# Side-chain swaps in a minibinder against a SiaC family protein

The surface this binder covers is built from helices and neighboring loops of a SiaC family regulatory phosphoprotein domain-containing protein from Alphaproteobacteria. It mixes exposed hydrophobic side chains with many acidic ones, and the 63-residue binder meets it with two helices. All structures and binding effects here are computed estimates that have not been tested by experiment.

Target sequence: MTNLNIVATSRTPKITFKTKAGTLLIEGESYPEDVTGFYDPVFAAVNDYLKSPDAKLDVDIKLIYFNSSSARALMELLDMMDAAGAEGARVSIRWYCDGDDDITREFAEDISADIEHISIDIFELTRDD

Starting binder: DDILRRFRRKVRRVFRKYREIVDELRRTSDEDVRRRNIRRIRRLIQGLLNYPAYVVYRLEKAQ

Structure prediction before any mutation:
């Protein structure tokens, strides 16, 4: 399995997927002009990784800003991971939210309440001004 | 019903926070304060829009 590394742009997050370590980092801001084009490679890489028996994946989500199409992509990604969890994959997600952003934290909490087979923990980012 | 009620509560909270930020922007010409508060408004607006997106997604999956 091959690592996936996507460099951040002003409209898209950095993606760091290290398949030997079993870690996925999504970091920055997300409002791509073509959400499907940006996220499909991420979906494919994660899906292929989680087909392995006894797959274990640690995910860090550090999105300081994301639009509604990205929110949908995240929900699709998390549902794919949850389905893999139902089949035995071990996925742990750490979702980091700005302390000032209680609305986004509630979004993460709503998604967490819908997830059945993987874990999601929500943390506050430490903030400089 | 429950969906609409939850959304109305979020709208009220966002409106209160938005009003507070606008009041602060009217009181100061400090450019760093203005930039920070514009970023806060962006986050508030986008956070509010994400709830209908969540609702639509879940309705699609429930069928």
């Amino acid at each position: 399995m091959t690592n996936l590394n996507i460099v951040a742009t002003s409209r898209t997050p950095k993606i760091t997927f290290k398949t030997k370590a079993g870690t996925l980092l999504i970091e920055g801001e997300s409002y791509p002009e073509d959400v499907t084009g940006f996220y499909d490679p991420v979906f494919a890489a994660v899906n292929d990784y989680l087909k392995s028996p006894d797959a274990k994946l640690d995910v860090d989500i550090k999105l300081i800003y994301f639009n509604s199409s990205s929110a949908r992509a995240l929900m699709e990604l998390l549902d794919m991971m949850d389905a893999a969890g139902a089949e035995g994959a071990r996925v742990s997600i750490r979702w980091y939210c700005d302390g000032d952003d209680d609305i986004t934290r509630e979004f993460a909490e709503d998604i967490s309440a819908d997830i059945e087979h993987i874990s999601i923990d929500i943390f506050e980012l430490t903030r400089d001004d | 019903d429950d969906i609409l009620r939850r959304f109305r509560r979020k709208v009220r909270r966002v409106f209160r926070k938005y009003r507070e930020i606008v009041d602060e922007l009217r009181r100061t010409s400090d450019e760093d304060v203005r930039r920070r508060n514009i970023r806060r408004i962006r986050r508030l607006i986008q956070g509010l829009l994400n709830y209908p997106a969540y609702v639509v997604y879940r309705l699609e999956k429930a069928q």

At the outset, the binder's first helix offers basic residues to the target's Asp102, Glu106 and Asp110. Its second helix runs past the target's Tyr65 and Ser68 toward Met75 and Phe107. Each candidate is compared with the baseline, the best design so far, and every swap is in the binder.

## Candidate 1: G47R and R58M

With G47R and R58M, the design is predicted to bind far worse. In the baseline, Gly47 just grazes the target's Ile103, while Arg58 forms salt bridges with the target's Asp79 and Asp114. Methionine cannot form such bridges, and arginine adds bulk, but the candidate's placement is too uncertain to show which matters.

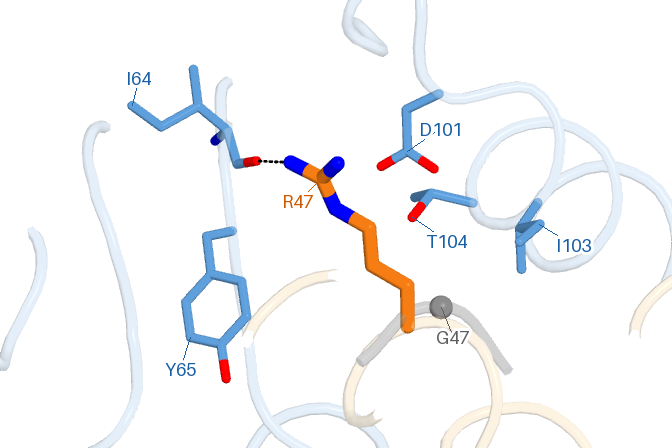
G47R near the target's Ile64, Tyr65, Asp101, Ile103 and Thr104, with the old side chain gray, the new one orange and target residues blue. Here and below, any dashes link polar atoms that lie close in one sampled model; the text follows the consensus of the predictions, so the two can differ.

## Candidate 2: R42F and Y54K

The pair R42F and Y54K is predicted to be deleterious. Phe42 gives up arginine's salt bridge to the target's Glu29 and its packing against Tyr65. Lys54 still lies against the target's Met75, Phe107, Asp110 and Ile111, but lacks tyrosine's hydrogen bond to Asp114. Either loss could contribute.

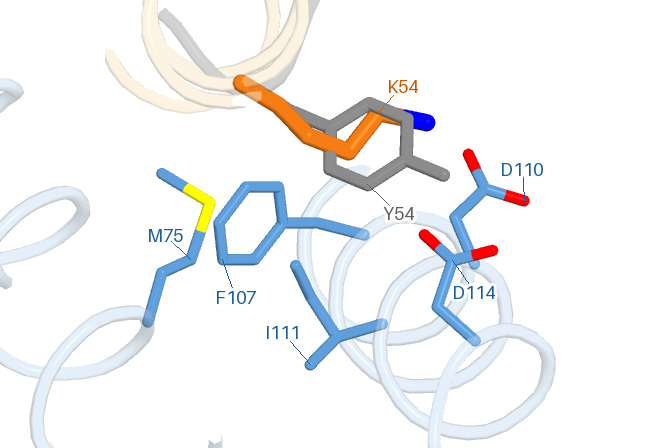
Y54K beside the target's Met75, Phe107, Asp110, Ile111 and Asp114.

## Candidate 3: N37L and A53V

Combining N37L and A53V gives a design that is predicted to bind better. Position 37 has no lasting target contact with either residue, and Val53, like alanine, only brushes the target's Ser68 and Met75. The binder's Tyr54 gains packing against the target's Asp114, although Gln46 and Asn50 each lose a contact.

Leucine may stabilize the helix and valine may fill space better, but their effects cannot be separated. Both enter the baseline.

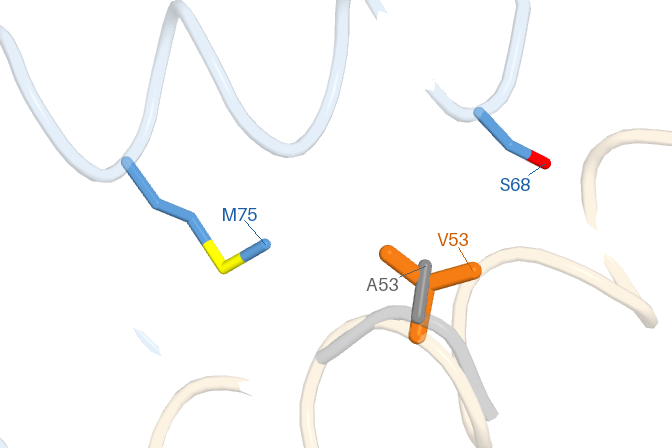
A53V beside the target's Ser68 and Met75.

## Candidate 4: K10V and G47R

The calculation strongly disfavors K10V with G47R. The baseline's Lys10 packs against the target's Ile103 and pairs with Glu106, a charge interaction valine cannot supply. Arg47 again replaces a glycine close to the target's Ile103. No reliable binding arrangement emerges, so the new contacts are unknown.

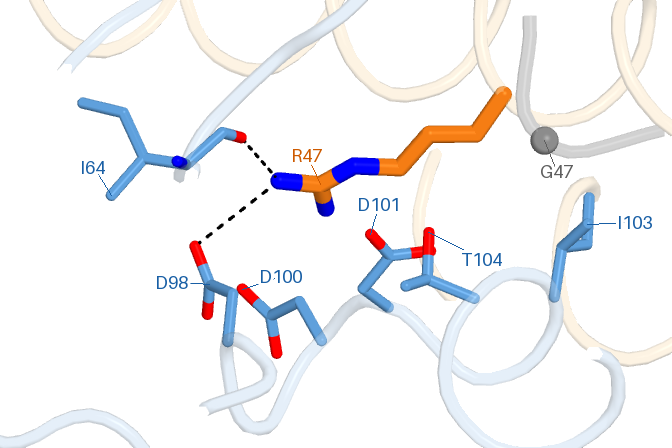
G47R near the target's Ile64, Asp98, Asp100, Asp101, Ile103 and Thr104.

## Candidate 5: D23R and G47R

Paired, D23R and G47R come out behind in the prediction. Position 23 stays out of steady contact. Arg47 packs against the target's Ile103 and forms a salt bridge with Asp101. However, the binder's Arg43 switches from the target's Asp98 to Glu29, and Gln46 loses its hydrogen bond to the target's Tyr65. The new bridge may come at its neighbors' expense.

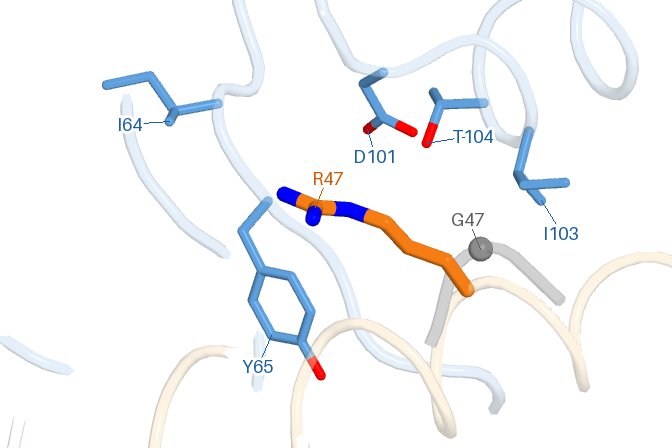
G47R among the target's Ile64, Tyr65, Asp101, Ile103 and Thr104.

## Candidate 6: R39E and G47R

A design carrying R39E and G47R is expected to be a much weaker binder. Arg47 makes the same contacts as in candidate 5, plus a hydrogen bond to the backbone of the target's Ile64. The same neighbors are disturbed, and the binder's Gln46 also leaves the target's Asn67. Position 39 has no steady contact, though a negative charge there may suit this acidic target poorly.

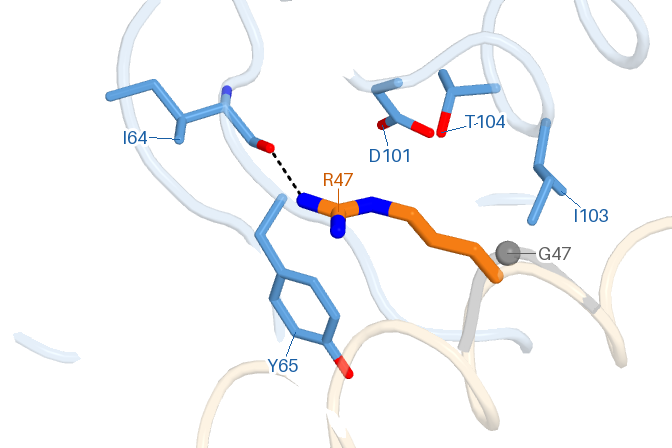
G47R with the target's Ile64, Tyr65, Asp101, Ile103 and Thr104.

## Candidate 7: R42E and L49P

Together, R42E and L49P are predicted to be highly deleterious. In the baseline, Arg42 lightly touches the target's Tyr31 and Tyr65, and Leu49 skims its Ser68. The candidate cannot be placed with confidence. Proline breaks backbone hydrogen bonding within a helix and is a plausible cause, though the charge reversal may also matter.

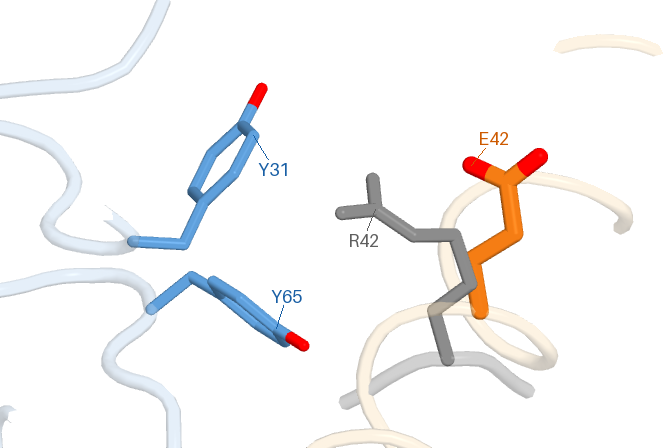
R42E near the target's Tyr31 and Tyr65, with the variant laid onto the earlier design's pose.

## Candidate 8: E24R and P52A

With E24R and P52A, the design comes out ahead in the prediction. Neither position contacts the target steadily, before or after. The binder's Asn50, however, gains hydrogen bonds to the backbone of the target's Phe66 and Ser68 and packs against Phe66. It leaves the target's Phe107, and the binder's Arg58 loses its bridge to the target's Asp79.

Removing proline may let the second helix settle, while Arg24 may improve charge complementarity. Both swaps are carried forward.

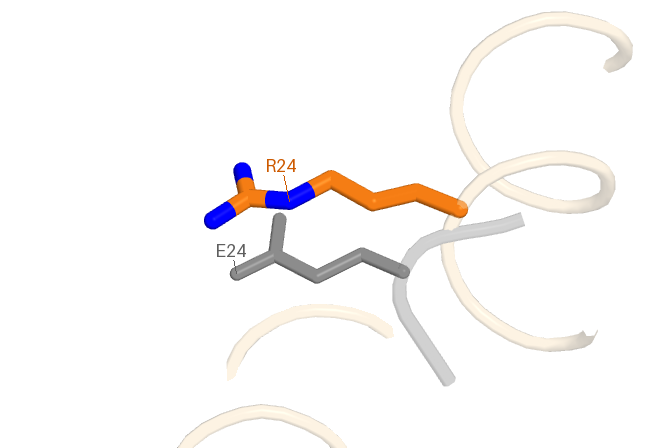
E24R, with no target residue close enough to be drawn.

## Candidate 9: Y51W and Y54N

The swaps Y51W and Y54N are strongly disfavored by the calculation. Trp51 keeps the hydrogen bond to the target's Asp110 but loses tyrosine's packing there and on Phe107. The short Asn54 retains the target's Met75 and Phe107 while losing Asp110, Ile111 and Asp114. The binder's Val53 also loses packing, suggesting a generally looser fit.

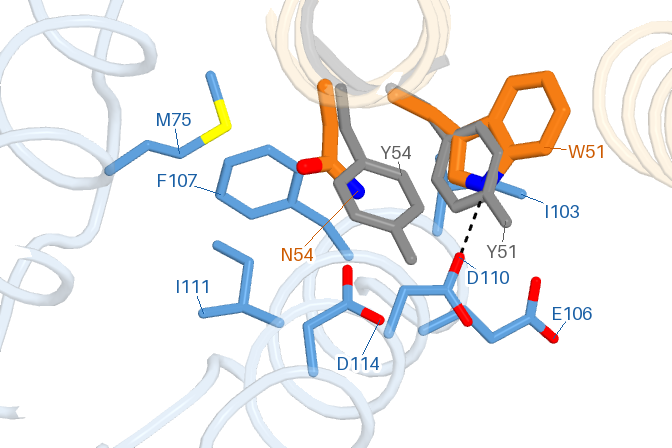
Y54N and Y51W beside the target's Met75, Ile103, Glu106, Phe107, Asp110, Ile111 and Asp114.

## Candidate 10: K17R and Y51R

Introducing K17R and Y51R yields a design predicted to bind much worse. Arg17 preserves the salt bridge to the target's Asp102. Arg51 still meets the target's Phe107 and forms bridges to Glu106 and Asp110. Meanwhile, the binder's Arg13 loses the target's Asp102, and Tyr54 loses packing on the target's Asp114. Extra charge pairs, even with Arg58 regaining the target's Asp79, seem a poor substitute for tyrosine's fit.

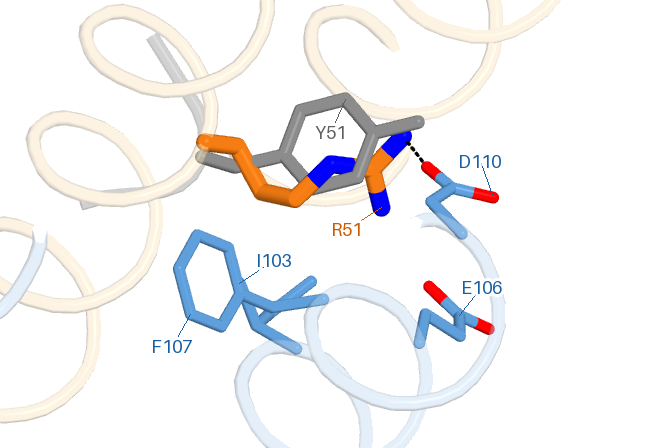
Y51R beside the target's Ile103, Glu106, Phe107 and Asp110.

## Candidate 11: D23R and Y54M

The combination of D23R and Y54M is expected to be a weaker binder. Position 23 again has no steady contact. Met54 preserves packing on the target's Met75, Phe107, Asp110 and Ile111, but loses the hydrogen bonds to Asp114 and the Asp110 backbone. The binder's Val53 loses packing too. As with lysine and asparagine, the missing ring and hydroxyl are a likely cost.

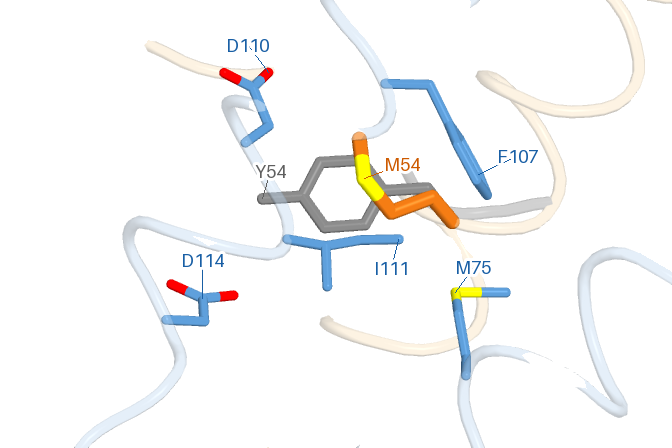
Y54M beside the target's Met75, Phe107, Asp110, Ile111 and Asp114.

## Candidate 12: R6K and R9E

Making R6K and R9E is predicted to be neutral. Lys6 only grazes the target's Asp110, as arginine does in the baseline, and position 9 has no lasting contact either way. This edge of the binder appears tolerant. The baseline stands.

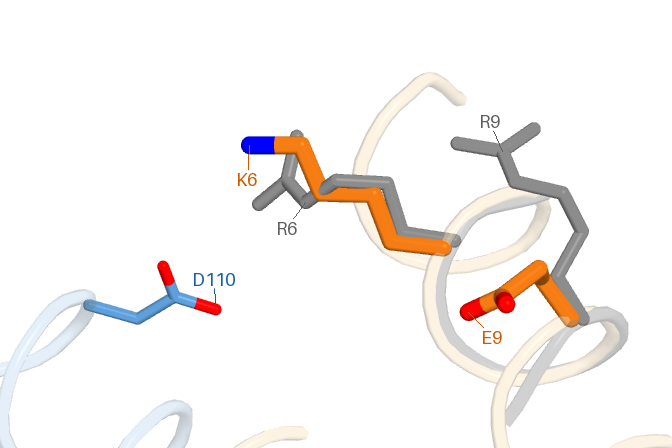
R6K and R9E, shown with the target's Asp110.

## Candidate 13: L48F and E60Y

With L48F and E60Y, the design comes out far behind in the prediction. Phe48, like leucine, scarcely reaches the target's Ile103, and Tyr60 loses glutamate's light contact with the target's Arg72. The binder's Val53 and Tyr54 lose packing on the target's Met75 and Asp114, respectively. These modest changes do not fully explain so large a drop.

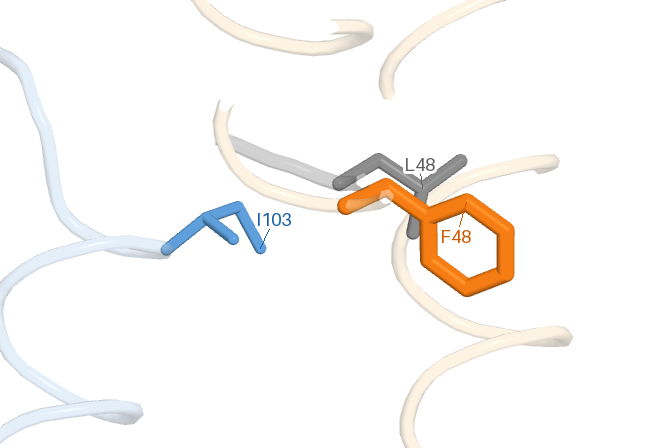
L48F near the target's Ile103.

## Candidate 14: Y18R and V56A

The calculation favors Y18R with V56A. Neither position has a steady target contact before or after, so the contacts do not explain the gain. Alanine suits a helix better than valine, and arginine adds charge opposite to the target's, but these are only possible reasons. Both swaps join the baseline.

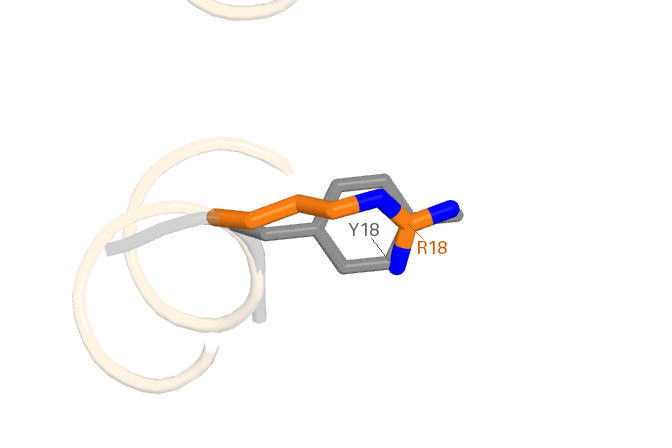
Y18R, with no target residue near enough to be drawn.

## Candidate 15: R6K and G47R

Here R6K and G47R are predicted to leave binding about the same. Lys6 now forms a salt bridge with the target's Asp110. Arg47 packs on the target's Ile103 and pairs with Asp101, while the binder's Arg43 again loses the target's Asp98.

Unlike in candidates 5 and 6, the binder's Gln46 keeps its contacts. The cost of Arg47 therefore seems to depend on the surrounding design. Neither swap is kept.

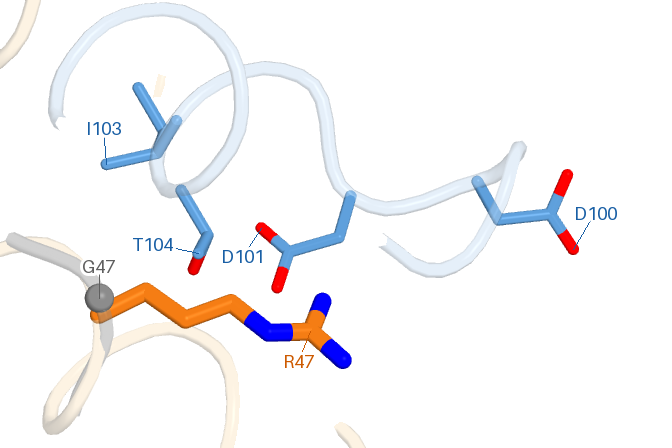
G47R near the target's Asp100, Asp101, Ile103 and Thr104.

## Candidate 16: R13K and Y51L

A design with R13K and Y51L is predicted to bind worse. Lys13 keeps both bridges to the target's Asp102 and Glu106 and adds packing on Ile103. Leu51 meets the target's Ile103 and Phe107 but cannot hydrogen-bond to Asp110. The binder's Lys10 shifts its bridge to that aspartate, and Asn50 loses a hydrogen bond to the target's Ser68. Losing the tyrosine is the likelier cost, though it is not isolated.

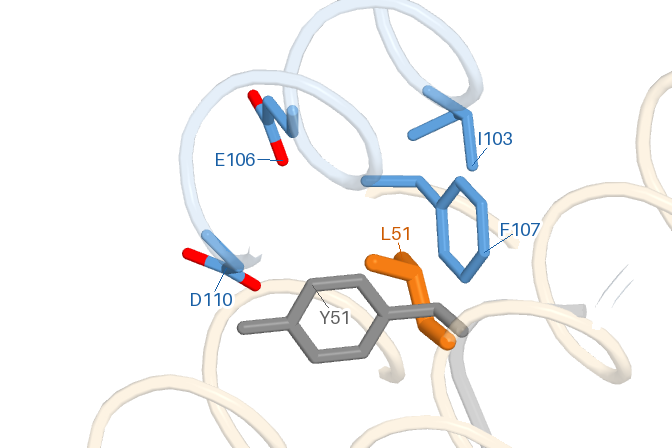
Y51L beside the target's Ile103, Glu106, Phe107 and Asp110.

## Candidate 17: L48N and Y57H

The pair L48N and Y57H is predicted to be deleterious. Position 48 stays in slight contact with the target's Ile103. The shorter His57 keeps the target's Met75 but loses tyrosine's packing on Arg72 and Asp79 and its hydrogen bond to Asp79. The binder's Lys61 also loses its bridge to that aspartate. Reduced reach may explain this, though a polar residue at 48 could also destabilize the binder.

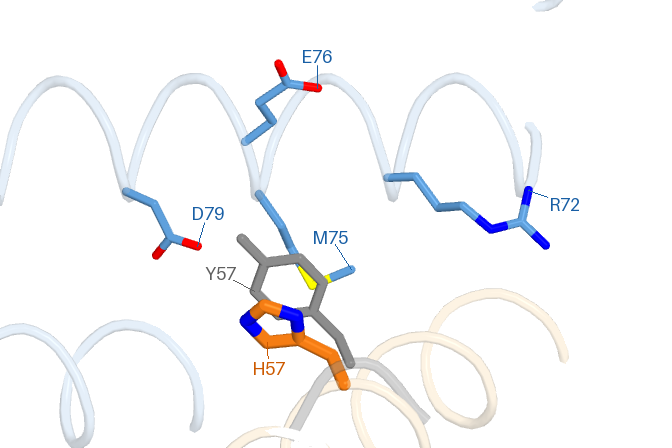
Y57H beside the target's Arg72, Met75, Glu76 and Asp79.

## What this target wants from a binder

The best design is candidate 14, which carries Y18R, E24R, N37L, P52A, A53V and V56A. It is predicted to bind far better than the starting design, with a confidently modeled interface.

Final binder: DDILRRFRRKVRRVFRKRREIVDRLRRTSDEDVRRRLIRRIRRLIQGLLNYAVYVAYRLEKAQ

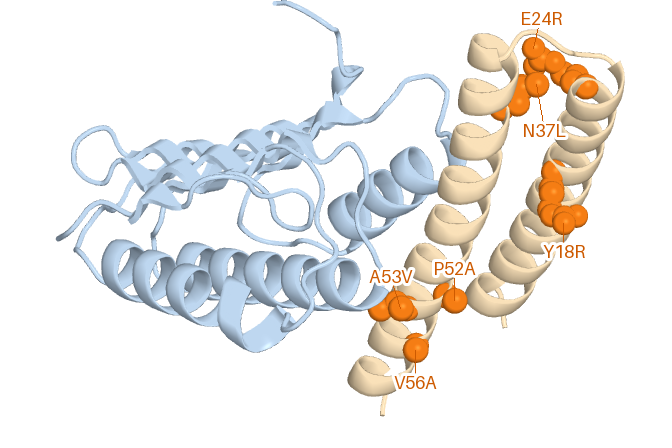
The final complex, with the target pale blue, the binder pale orange and side chains that differ from the start as orange spheres.

The predictions favor tyrosines at binder positions 51, 54 and 57. Their rings cover the target's hydrophobic patch around Met75, Phe107 and Ile111, while their hydroxyls can reach Asp110, Asp114 and Asp79, respectively. Beside them, the binder's compact Val53 rests against the target's Ser68, Arg72 and Met75. The binder's Gln46 and Asn50 supply amides that hydrogen-bond along the target's Tyr65 to Ser68.

Complementary charges surround this center. The binder's Lys10, Arg13 and Lys17 engage the target's Asp102 and Glu106, with Val14 covering the target's Ile103. The binder's Arg43, Arg58, Glu60 and Lys61 pair with the target's Asp98, Asp114, Arg72 and Asp79, respectively.

Because every swap comes with a partner, single-position lessons remain inferences. The predictions favor keeping the three tyrosines, avoiding proline within the second helix, and retaining glycine at 47, where arginine is at best neutral despite its extra salt bridge. They also favor attention to positions outside the interface, since five of the six retained swaps make no steady target contact.